Researcher: The target is a winged helix-turn-helix domain-containing protein from Betaproteobacteria, possibly just one domain of it: MTAQNQFDPSDTTKGRQRATLYTDLRKGTVSTIHAREVLGIMSPAARIMELRRQGHKIVTRAARVVDAAGVSHRSAIYELIVGAA

The starting binder is an antibody Fv, numbered sequentially along each chain: VH: EVQLVESGAEVKKPGASVKVSCKASGYNFERQQMHWVRQAPGQRLEWMGWIYIIYDYAKYSQKFQDRVTITRDTSASTAYMELSSLRSEDTAIYYCARNGSSDDDGELVIQADFFAYWGQGTLVTVSS VL: QSALTQPASVSGSPGQSITISCTGTSSDDYSVYDVSWFQQHPGKAPKLMLYDFDERPSGVSSRFSGSKSGNTASLTISGLQAEDEADYYCSSDYSNTTVVFGGGTKLTVL

Co-folded model of the target and the binder:
Amino acid sequence: MTAQNQFDPSDTTKGRQRATLYTDLRKGTVSTIHAREVLGIMSPAARIMELRRQGHKIVTRAARVVDAAGVSHRSAIYELIVGAA
Amino acid sequence: EVQLVESGAEVKKPGASVKVSCKASGYNFERQQMHWVRQAPGQRLEWMGWIYIIYDYAKYSQKFQDRVTITRDTSASTAYMELSSLRSEDTAIYYCARNGSSDDDGELVIQADFFAYWGQGTLVTVSS
Amino acid sequence: QSALTQPASVSGSPGQSITISCTGTSSDDYSVYDVSWFQQHPGKAPKLMLYDFDERPSGVSSRFSGSKSGNTASLTISGLQAEDEADYYCSSDYSNTTVVFGGGTKLTVL
Repeated sequence: MTAQNQFDPSDTTKGRQRATLYTDLRKGTVSTIHAREVLGIMSPAARIMELRRQGHKIVTRAARVVDAAGVSHRSAIYELIVGAA
Repeated sequence: EVQLVESGAEVKKPGASVKVSCKASGYNFERQQMHWVRQAPGQRLEWMGWIYIIYDYAKYSQKFQDRVTITRDTSASTAYMELSSLRSEDTAIYYCARNGSSDDDGELVIQADFFAYWGQGTLVTVSS
Repeated sequence: QSALTQPASVSGSPGQSITISCTGTSSDDYSVYDVSWFQQHPGKAPKLMLYDFDERPSGVSSRFSGSKSGNTASLTISGLQAEDEADYYCSSDYSNTTVVFGGGTKLTVL
């Protein structure tokens, strides 16, 4: 490892998680279940909070969604507002 | 007590515009959303759009997006819907409606009860 | 119009139960989300009776209940009363981005 912070993968992992989440948010809404099961992001709410701090306008909605096991859950659904005035 | 008070009835000619206001009271106006729904005589309800008040960002039904503008004035706790290029088939009662509750701990979580509160309705008549 | 189908009318006698269906039309994975039910008496604004399929707002009688099965949501009214005679609409938030209403169901209490 170089002189930078070595072997703190949570820092690089959080940055990659935010980038992945942002990419999907630009395509459409992202549910908490999708973020966990497909994107591998275990704490989507924390990443959304960090994206909001960076100035992104993100709406959270409560909705009922179906997980990979076919079970219905109340979950958060995130929507990025793009192109807003 | 949550109240939504809409502006009075309007009579318009084809080709004109109308702007309906919805004055809200009894809650934190910025923390909620506002929807606009219309109903022509004897017809179903039609969703026109909504506005995320805190972001001043409106989303519109595909049917109306070319003619409708939804805005708000937070200092007056008032939302507005303007419909342009009016036709006789735009004769309808226009309602504002508010979602039930959102999480107020900084998450802006909008609950599924989108239409918990309704204004009294504004009749807009379009005739030549 | 949109992808929510309701029967045009239903009827029942006082004291009976009735059910009104609301079915999403699927051409491509259109799932009904956040189905709500509204009661509308003539000349009045709609009143929210149920949201999120089966949640009752404060002040709504427990005679109104909801369910879902597949792409169909249902409103059940038990112990029918004369004042239940009204139009009933369902709504859904397709893809969590737009709202559509069903065509409405006229309930007659005979």

Where do they meet?

Modeller: Every structure and outcome here comes from prediction, with no binding measurement behind it. The site centres on target strand residues I58 to V66, with R74, I77, E79, I81 and a helix bearing R52 nearby. The heavy chain covers hydrophobic target V59 and I81 with tyrosines, while light-chain aspartates pair with target R61, R64 and R74.

Researcher: What happens with heavy-chain Y57→R in CDR-H2 and light-chain N96→S in CDR-L3?

Modeller: The pair is expected to hurt. Heavy-chain Y57 originally rests on target I81, and light-chain N96 on target I77. A charged arginine or a shorter serine may cover these isoleucines less well, but the variant cannot be placed reliably, so its contacts are unknown.

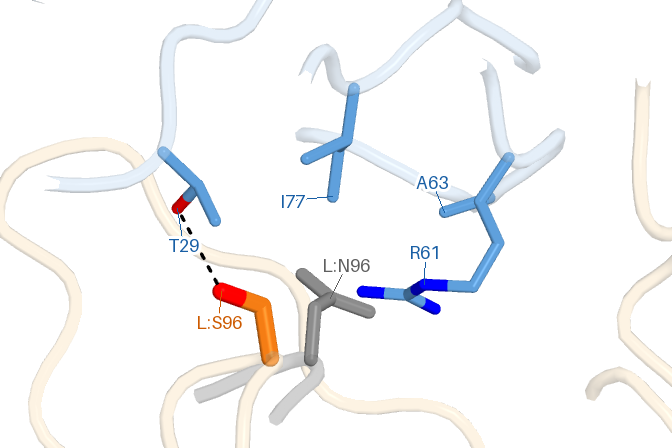
Light-chain N96→S, with the old side chain gray, the new one orange, and target residues including R61, A63 and I77 blue. In every panel, a dashed line is a polar contact in that particular model; only those that persist from model to model count as bonds in the text.

Researcher: And heavy-chain Y52→N alone, in CDR-H2?

Modeller: It is predicted to diminish binding. The tyrosine lies against target V59 and I81 and hydrogen-bonds to E79. No dependable pose emerges with asparagine, which can also form hydrogen bonds but presumably lacks the ring's reach and surface.

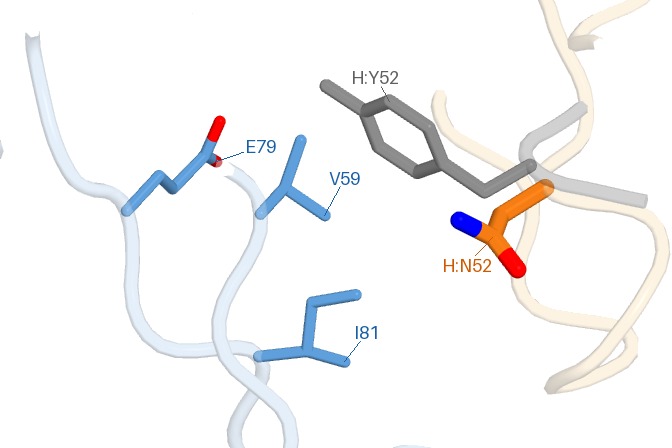
Heavy-chain Y52→N laid onto the earlier pose, beside target V59, E79 and I81.

Researcher: What about heavy-chain Y55→M, Y57→R and I110→L with light-chain N96→V?

Modeller: That variant is a poorer predicted binder, with uncertain placement. Heavy-chain Y55 spans target K57, I58, V59 and I81, and heavy-chain Y57 shares that last contact. Removing both rings may uncover the patch, though the replacements also affect heavy-chain I110, grazing target T60 to A62, and light-chain N96, against target I77.

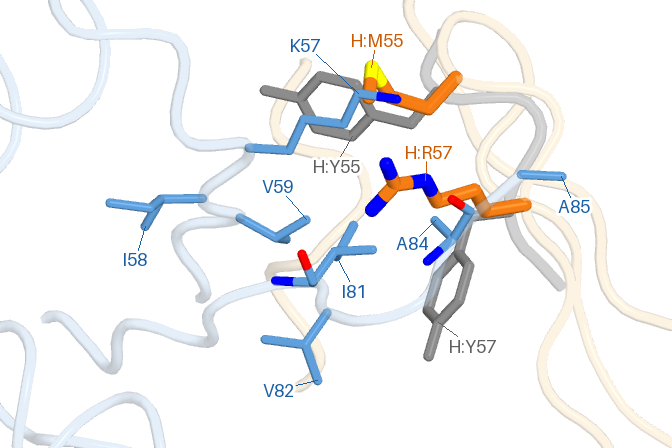
Heavy-chain Y55→M and Y57→R laid onto the earlier pose, near target K57, I58, V59 and I81.

Researcher: How does heavy-chain E107→A in CDR-H3 fare with light-chain Y33→D in CDR-L1?

Modeller: Together they are predicted to destabilize the complex. The glutamate holds target R52 through a salt bridge and a backbone hydrogen bond, while the tyrosine only brushes target R64. Alanine cannot keep that bridge, a plausible cost, but the new arrangement is unresolved.

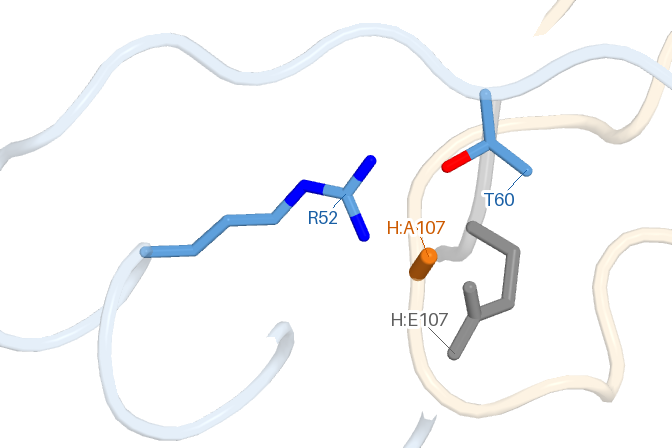
Heavy-chain E107→A with target R52 and T60.

Researcher: Suppose heavy-chain Y52→K comes with light-chain D34→F, D52→S and E55→D.

Modeller: This is predicted to be deleterious, so the starting sequence remains the working design. It removes the heavy-chain ring on target V59 and I81, and the light-chain D52 charge that pairs with target R64 and R74. Either loss could matter. Light-chain D34 originally touches target A63, while light-chain E55 has no steady partner. The variant's own contacts cannot be trusted.

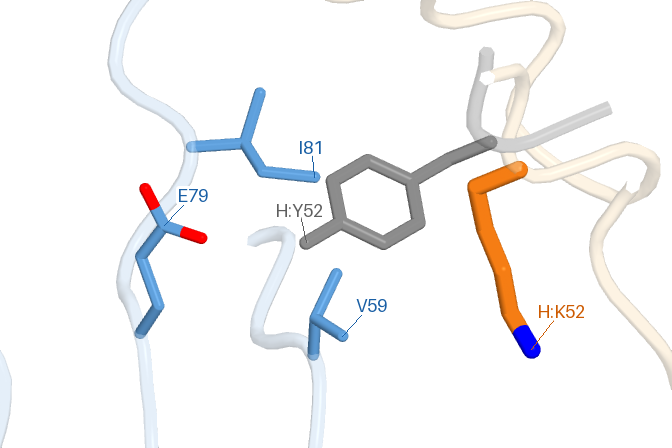
Heavy-chain Y52→K with target V59, E79 and I81.

Researcher: What of heavy-chain E107→Y and L108→P with light-chain F53→R and N96→Y?

Modeller: They are predicted to boost binding, and all four enter the working design. The pose shifts. Heavy-chain Y107 lies against target R52, whose salt bridge passes to heavy-chain D104. Light-chain Y96 keeps the contact with target I77 and adds a backbone hydrogen bond to R61. Heavy-chain P108, like the leucine, only skims target T60. Light-chain R53 trades packing against target R64 for a nearby like charge, which looks unfavorable. The tyrosines may outweigh that, but no replacement is isolated.

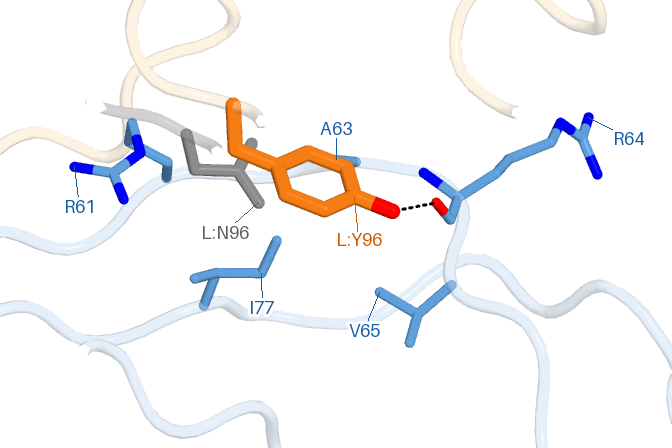
Light-chain N96→Y among target R61, A63, R64, V65 and I77.

Researcher: And heavy-chain Y52→R and Q111→W with light-chain Y30→F and D52→Y?

Modeller: These are expected to hurt badly, and no credible pose results. In the working design, heavy-chain Y52 covers target V59 and light-chain D52 pairs with target R74. Losing those interactions seems the likelier cause, since heavy-chain Q111 only grazes target A62 and light-chain Y30 has no consistent contact.

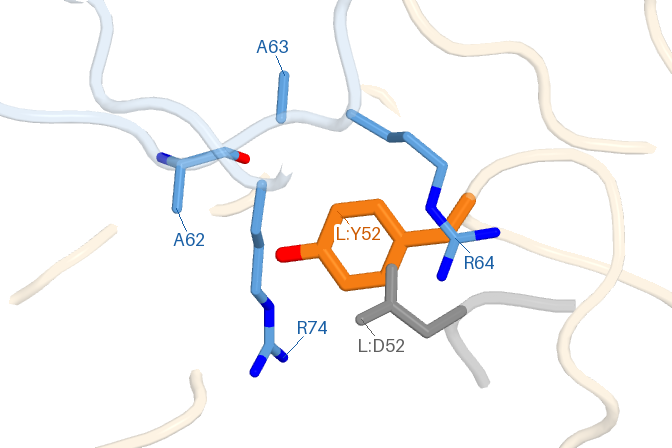
Light-chain D52→Y with target A62, A63, R64 and R74.

Researcher: What do heavy-chain Y57→H and D105→F do?

Modeller: They are predicted to stabilize the complex, and both are kept. Histidine preserves the contact with target I81. In CDR-H3, the aspartate touches target M49 and forms a salt bridge with target R53; phenylalanine gives up that bridge and covers both A45 and M49 on the target helix. A nonpolar ring plausibly suits those nonpolar side chains. Heavy-chain D104 also settles against target T60.

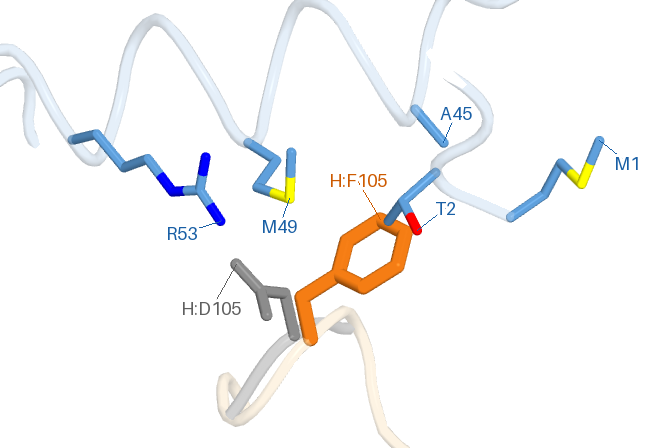
Heavy-chain D105→F near target A45, M49 and R53.

Researcher: How about heavy-chain Y52→F, V109→G and I110→D with light-chain S95→P?

Modeller: This is a far poorer predicted binder, without a settled pose. Heavy-chain V109 lies along target T60 to A62, and heavy-chain I110 hydrogen-bonds backbone to backbone with target T60 and A62. Valine and isoleucine favor extended strands, so glycine and aspartate may undo that pairing. Heavy-chain Y52, on target V59, also loses its hydroxyl, and proline could distort the loop at light-chain S95, which has no regular contact itself.

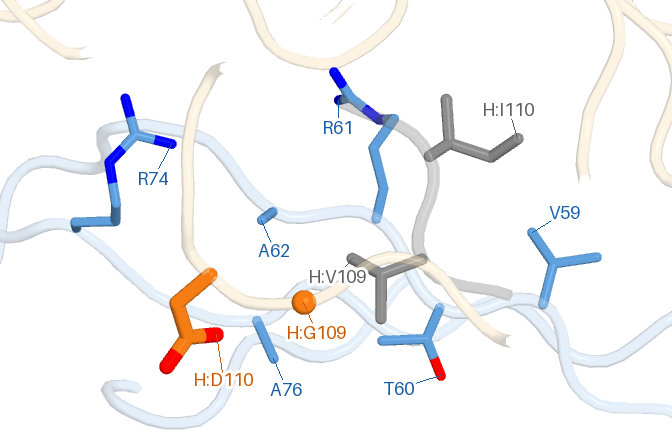
Heavy-chain V109→G and I110→D laid onto the earlier pose, along target T60, R61 and A62.

Researcher: Consider heavy-chain Y55→I, F105→L and Q111→E with light-chain T97→Q.

Modeller: Binding is predicted to diminish sharply. Heavy-chain Y55 covers target K57 to V59 and I81 and hydrogen-bonds to the I58 backbone, while heavy-chain F105 covers target A45 and M49. Smaller aliphatic side chains may fill these places poorly, though no reliable structure shows it. The other two positions start with only glancing contacts.

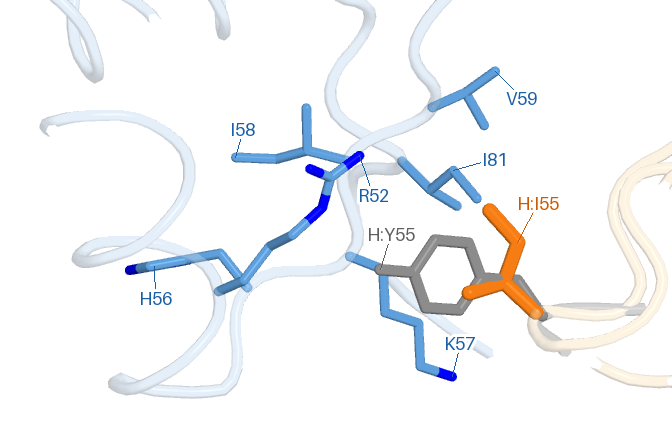
Heavy-chain Y55→I laid onto the earlier pose, near target K57, I58, V59 and I81.

Researcher: And heavy-chain H57→F by itself?

Modeller: It is predicted to be beneficial and joins the working design. Histidine touches target I81, whereas phenylalanine reaches V59 too, suggesting that this patch prefers a less polar ring. Elsewhere, heavy-chain Y52 gains a hydrogen bond to the target T60 backbone, and light-chain D93 loses its salt bridge with target R61.

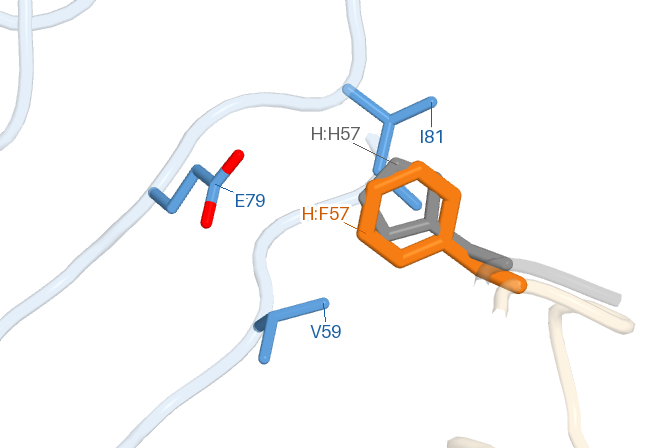
Heavy-chain H57→F with target V59, E79 and I81.

Researcher: What follows from heavy-chain Y55→S, V109→A and I110→G with light-chain D93→S?

Modeller: They are predicted to destabilize the complex greatly, leaving its geometry unclear. Serine probably cannot match the reach of heavy-chain Y55 to target K57, I58 and I81, and trimming heavy-chain V109 and I110 may loosen the pairing with target T60 to A62. Light-chain D93 has little contact to lose, just a faint one with target A63.

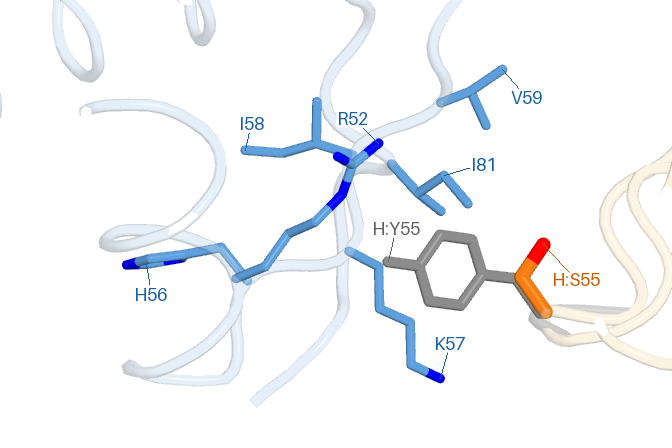
Heavy-chain Y55→S laid onto the earlier pose, beside target K57, I58, V59 and I81.

Researcher: What about heavy-chain A112→L and A116→E, both in CDR-H3?

Modeller: The pair is expected to help and is carried forward. Neither position steadily touches the target before or after. Light-chain Y30 gains a contact with target V66, so the effect may be indirect, but the contacts do not explain how it arises.

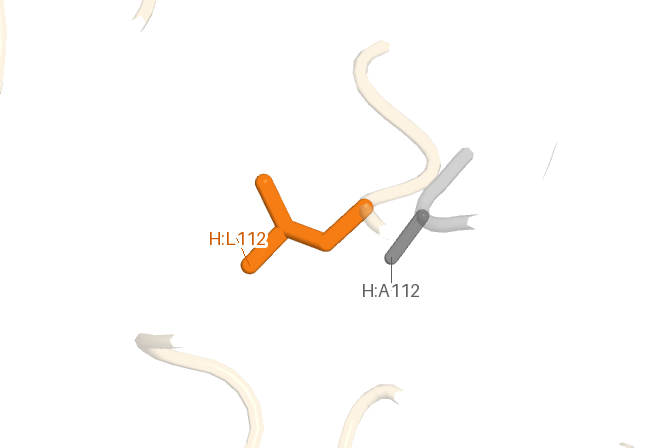
Heavy-chain A112→L, with no target residue near enough to draw.

Researcher: How does heavy-chain F105→D fare alone?

Modeller: Restoring the aspartate is predicted to be strongly deleterious. It still touches target M49 but loses A45. Target T60 also loses its backbone hydrogen bond with heavy-chain Y52 and its packing with heavy-chain D104. This variant isolates the phenylalanine's contribution, and suggests that seating a ring on the helix steadies neighboring contacts.

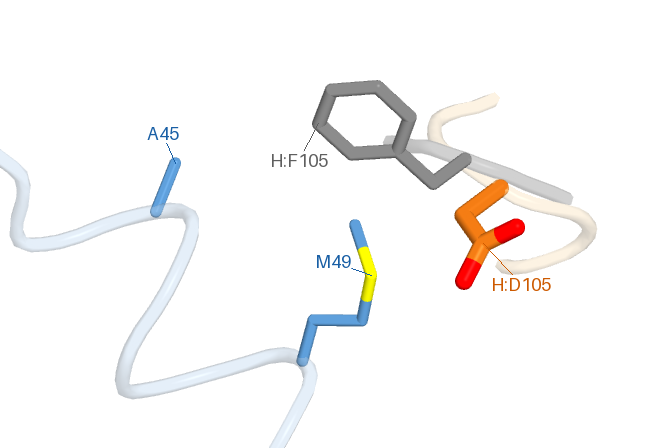
Heavy-chain F105→D with target A45 and M49.

Researcher: And heavy-chain F105→D together with light-chain R53→F?

Modeller: That is a much poorer predicted binder than the working design. Light-chain F53 rests on target R64 in place of the like charge, and light-chain D52 regains its bridge to that arginine. However, heavy-chain D105 makes no lasting contact, the same two interactions with target T60 disappear, and light-chain Y30 leaves target V66. Relieving the charge conflict apparently cannot offset losing the helix contact.

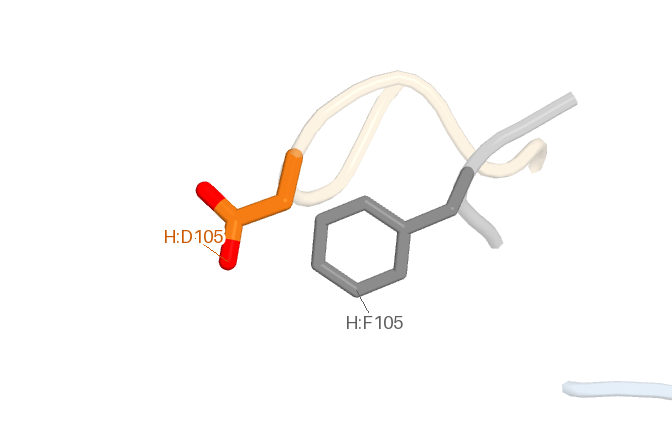
Heavy-chain F105→D with the old binder laid onto the new pose and no target residue near enough to draw.

Researcher: What happens with heavy-chain Q32→Y and Q111→D plus light-chain Y33→D and Y96→S?

Modeller: They are expected to hurt considerably. Light-chain S96 keeps the backbone hydrogen bond to target R61 but loses the tyrosine's spread over target A63, R64, V65 and I77, and its bond to the R64 backbone. Light-chain D33 barely reaches target R64, where tyrosine packs, and heavy-chain D104 lets go of target R52 and T60. Heavy-chain position 32 has no steady contact either way.

Meanwhile, heavy-chain D111 swaps contact with target A62 for a salt bridge to R74, light-chain D52 pairs with target R64, and heavy-chain L112 meets target R61. New salt bridges seem not to repay the losses.

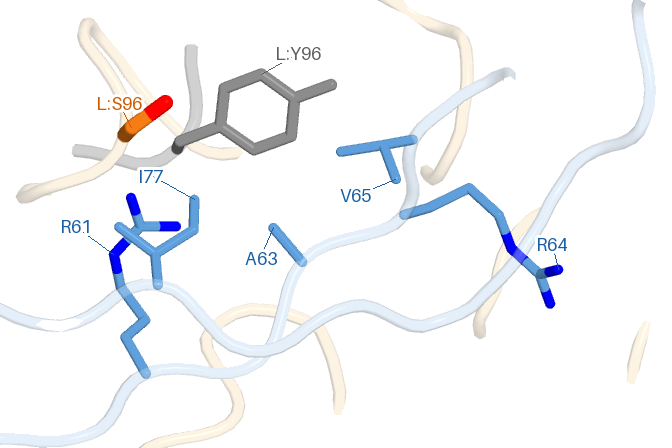
Light-chain Y96→S among target R61, A63, R64, V65 and I77.

Researcher: And heavy-chain Y52→W with light-chain Y30→S?

Modeller: These are predicted to diminish binding greatly, with no convincing placement. Heavy-chain Y52 touches target V59 and bonds to the T60 backbone; light-chain Y30 touches target V66 and S72 and bonds to the G70 backbone. Tryptophan may be too bulky and serine too short, but their effects cannot be separated.

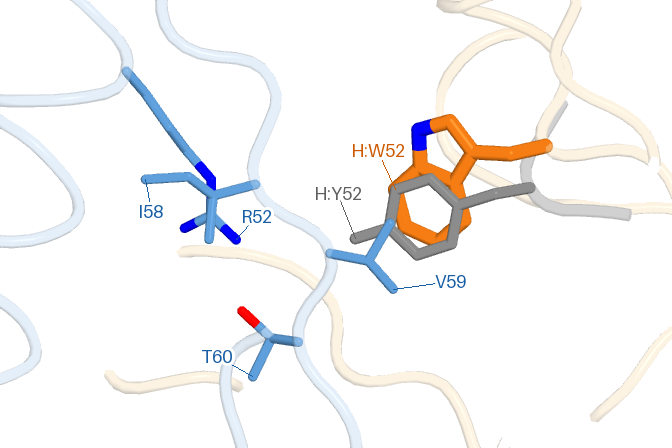
Heavy-chain Y52→W with target R52, I58, V59 and T60.

Researcher: Which design comes out best overall?

Modeller: The one carrying heavy-chain Y57→F, D105→F, E107→Y, L108→P, A112→L and A116→E, with light-chain F53→R and N96→Y. It is a far better predicted binder than the start, although confidence in its modelled interface is moderate.

Its sequence is: VH: EVQLVESGAEVKKPGASVKVSCKASGYNFERQQMHWVRQAPGQRLEWMGWIYIIYDFAKYSQKFQDRVTITRDTSASTAYMELSSLRSEDTAIYYCARNGSSDDFGYPVIQLDFFEYWGQGTLVTVSS VL: QSALTQPASVSGSPGQSITISCTGTSSDDYSVYDVSWFQQHPGKAPKLMLYDRDERPSGVSSRFSGSKSGNTASLTISGLQAEDEADYYCSSDYSYTTVVFGGGTKLTVL

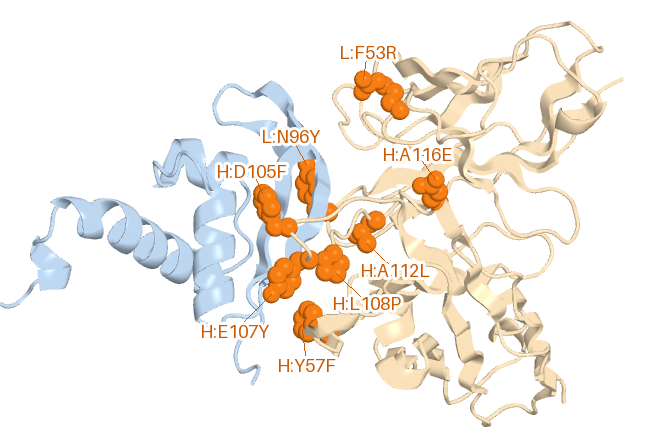
The whole final complex, with the target pale blue, the binder pale orange, and side chains that differ from the start as orange spheres.

Researcher: What does this target want from a binder?

Modeller: The predictions favor aromatic side chains around a stretch of backbone pairing. Heavy-chain V109 and I110 supply strand-friendly residues along target T60 to A62. Heavy-chain Y52, Y55 and F57 cover the patch around target V59 and I81, with both tyrosines also bonding to the target backbone. Heavy-chain F105 sits on target A45 and M49, light-chain Y96 spans target A63 to V65 and I77, and light-chain Y30 reaches target V66. Single replacements support heavy-chain Y52, F57 and F105; the rest is inferred from contacts and combined replacements.

The modelled interface also sets acidic heavy-chain D104 against target R52, light-chain D34 and D52 against target R64 and R74 respectively, and basic heavy-chain K59 against target E79. Even so, the predictions argue against trading rings for aspartates merely because the site is rich in arginine. They also disfavor shrinking the contact tyrosines, putting glycine or aspartate into the paired stretch, and replacing heavy-chain Y52, since every variant that does so is a poorer predicted binder.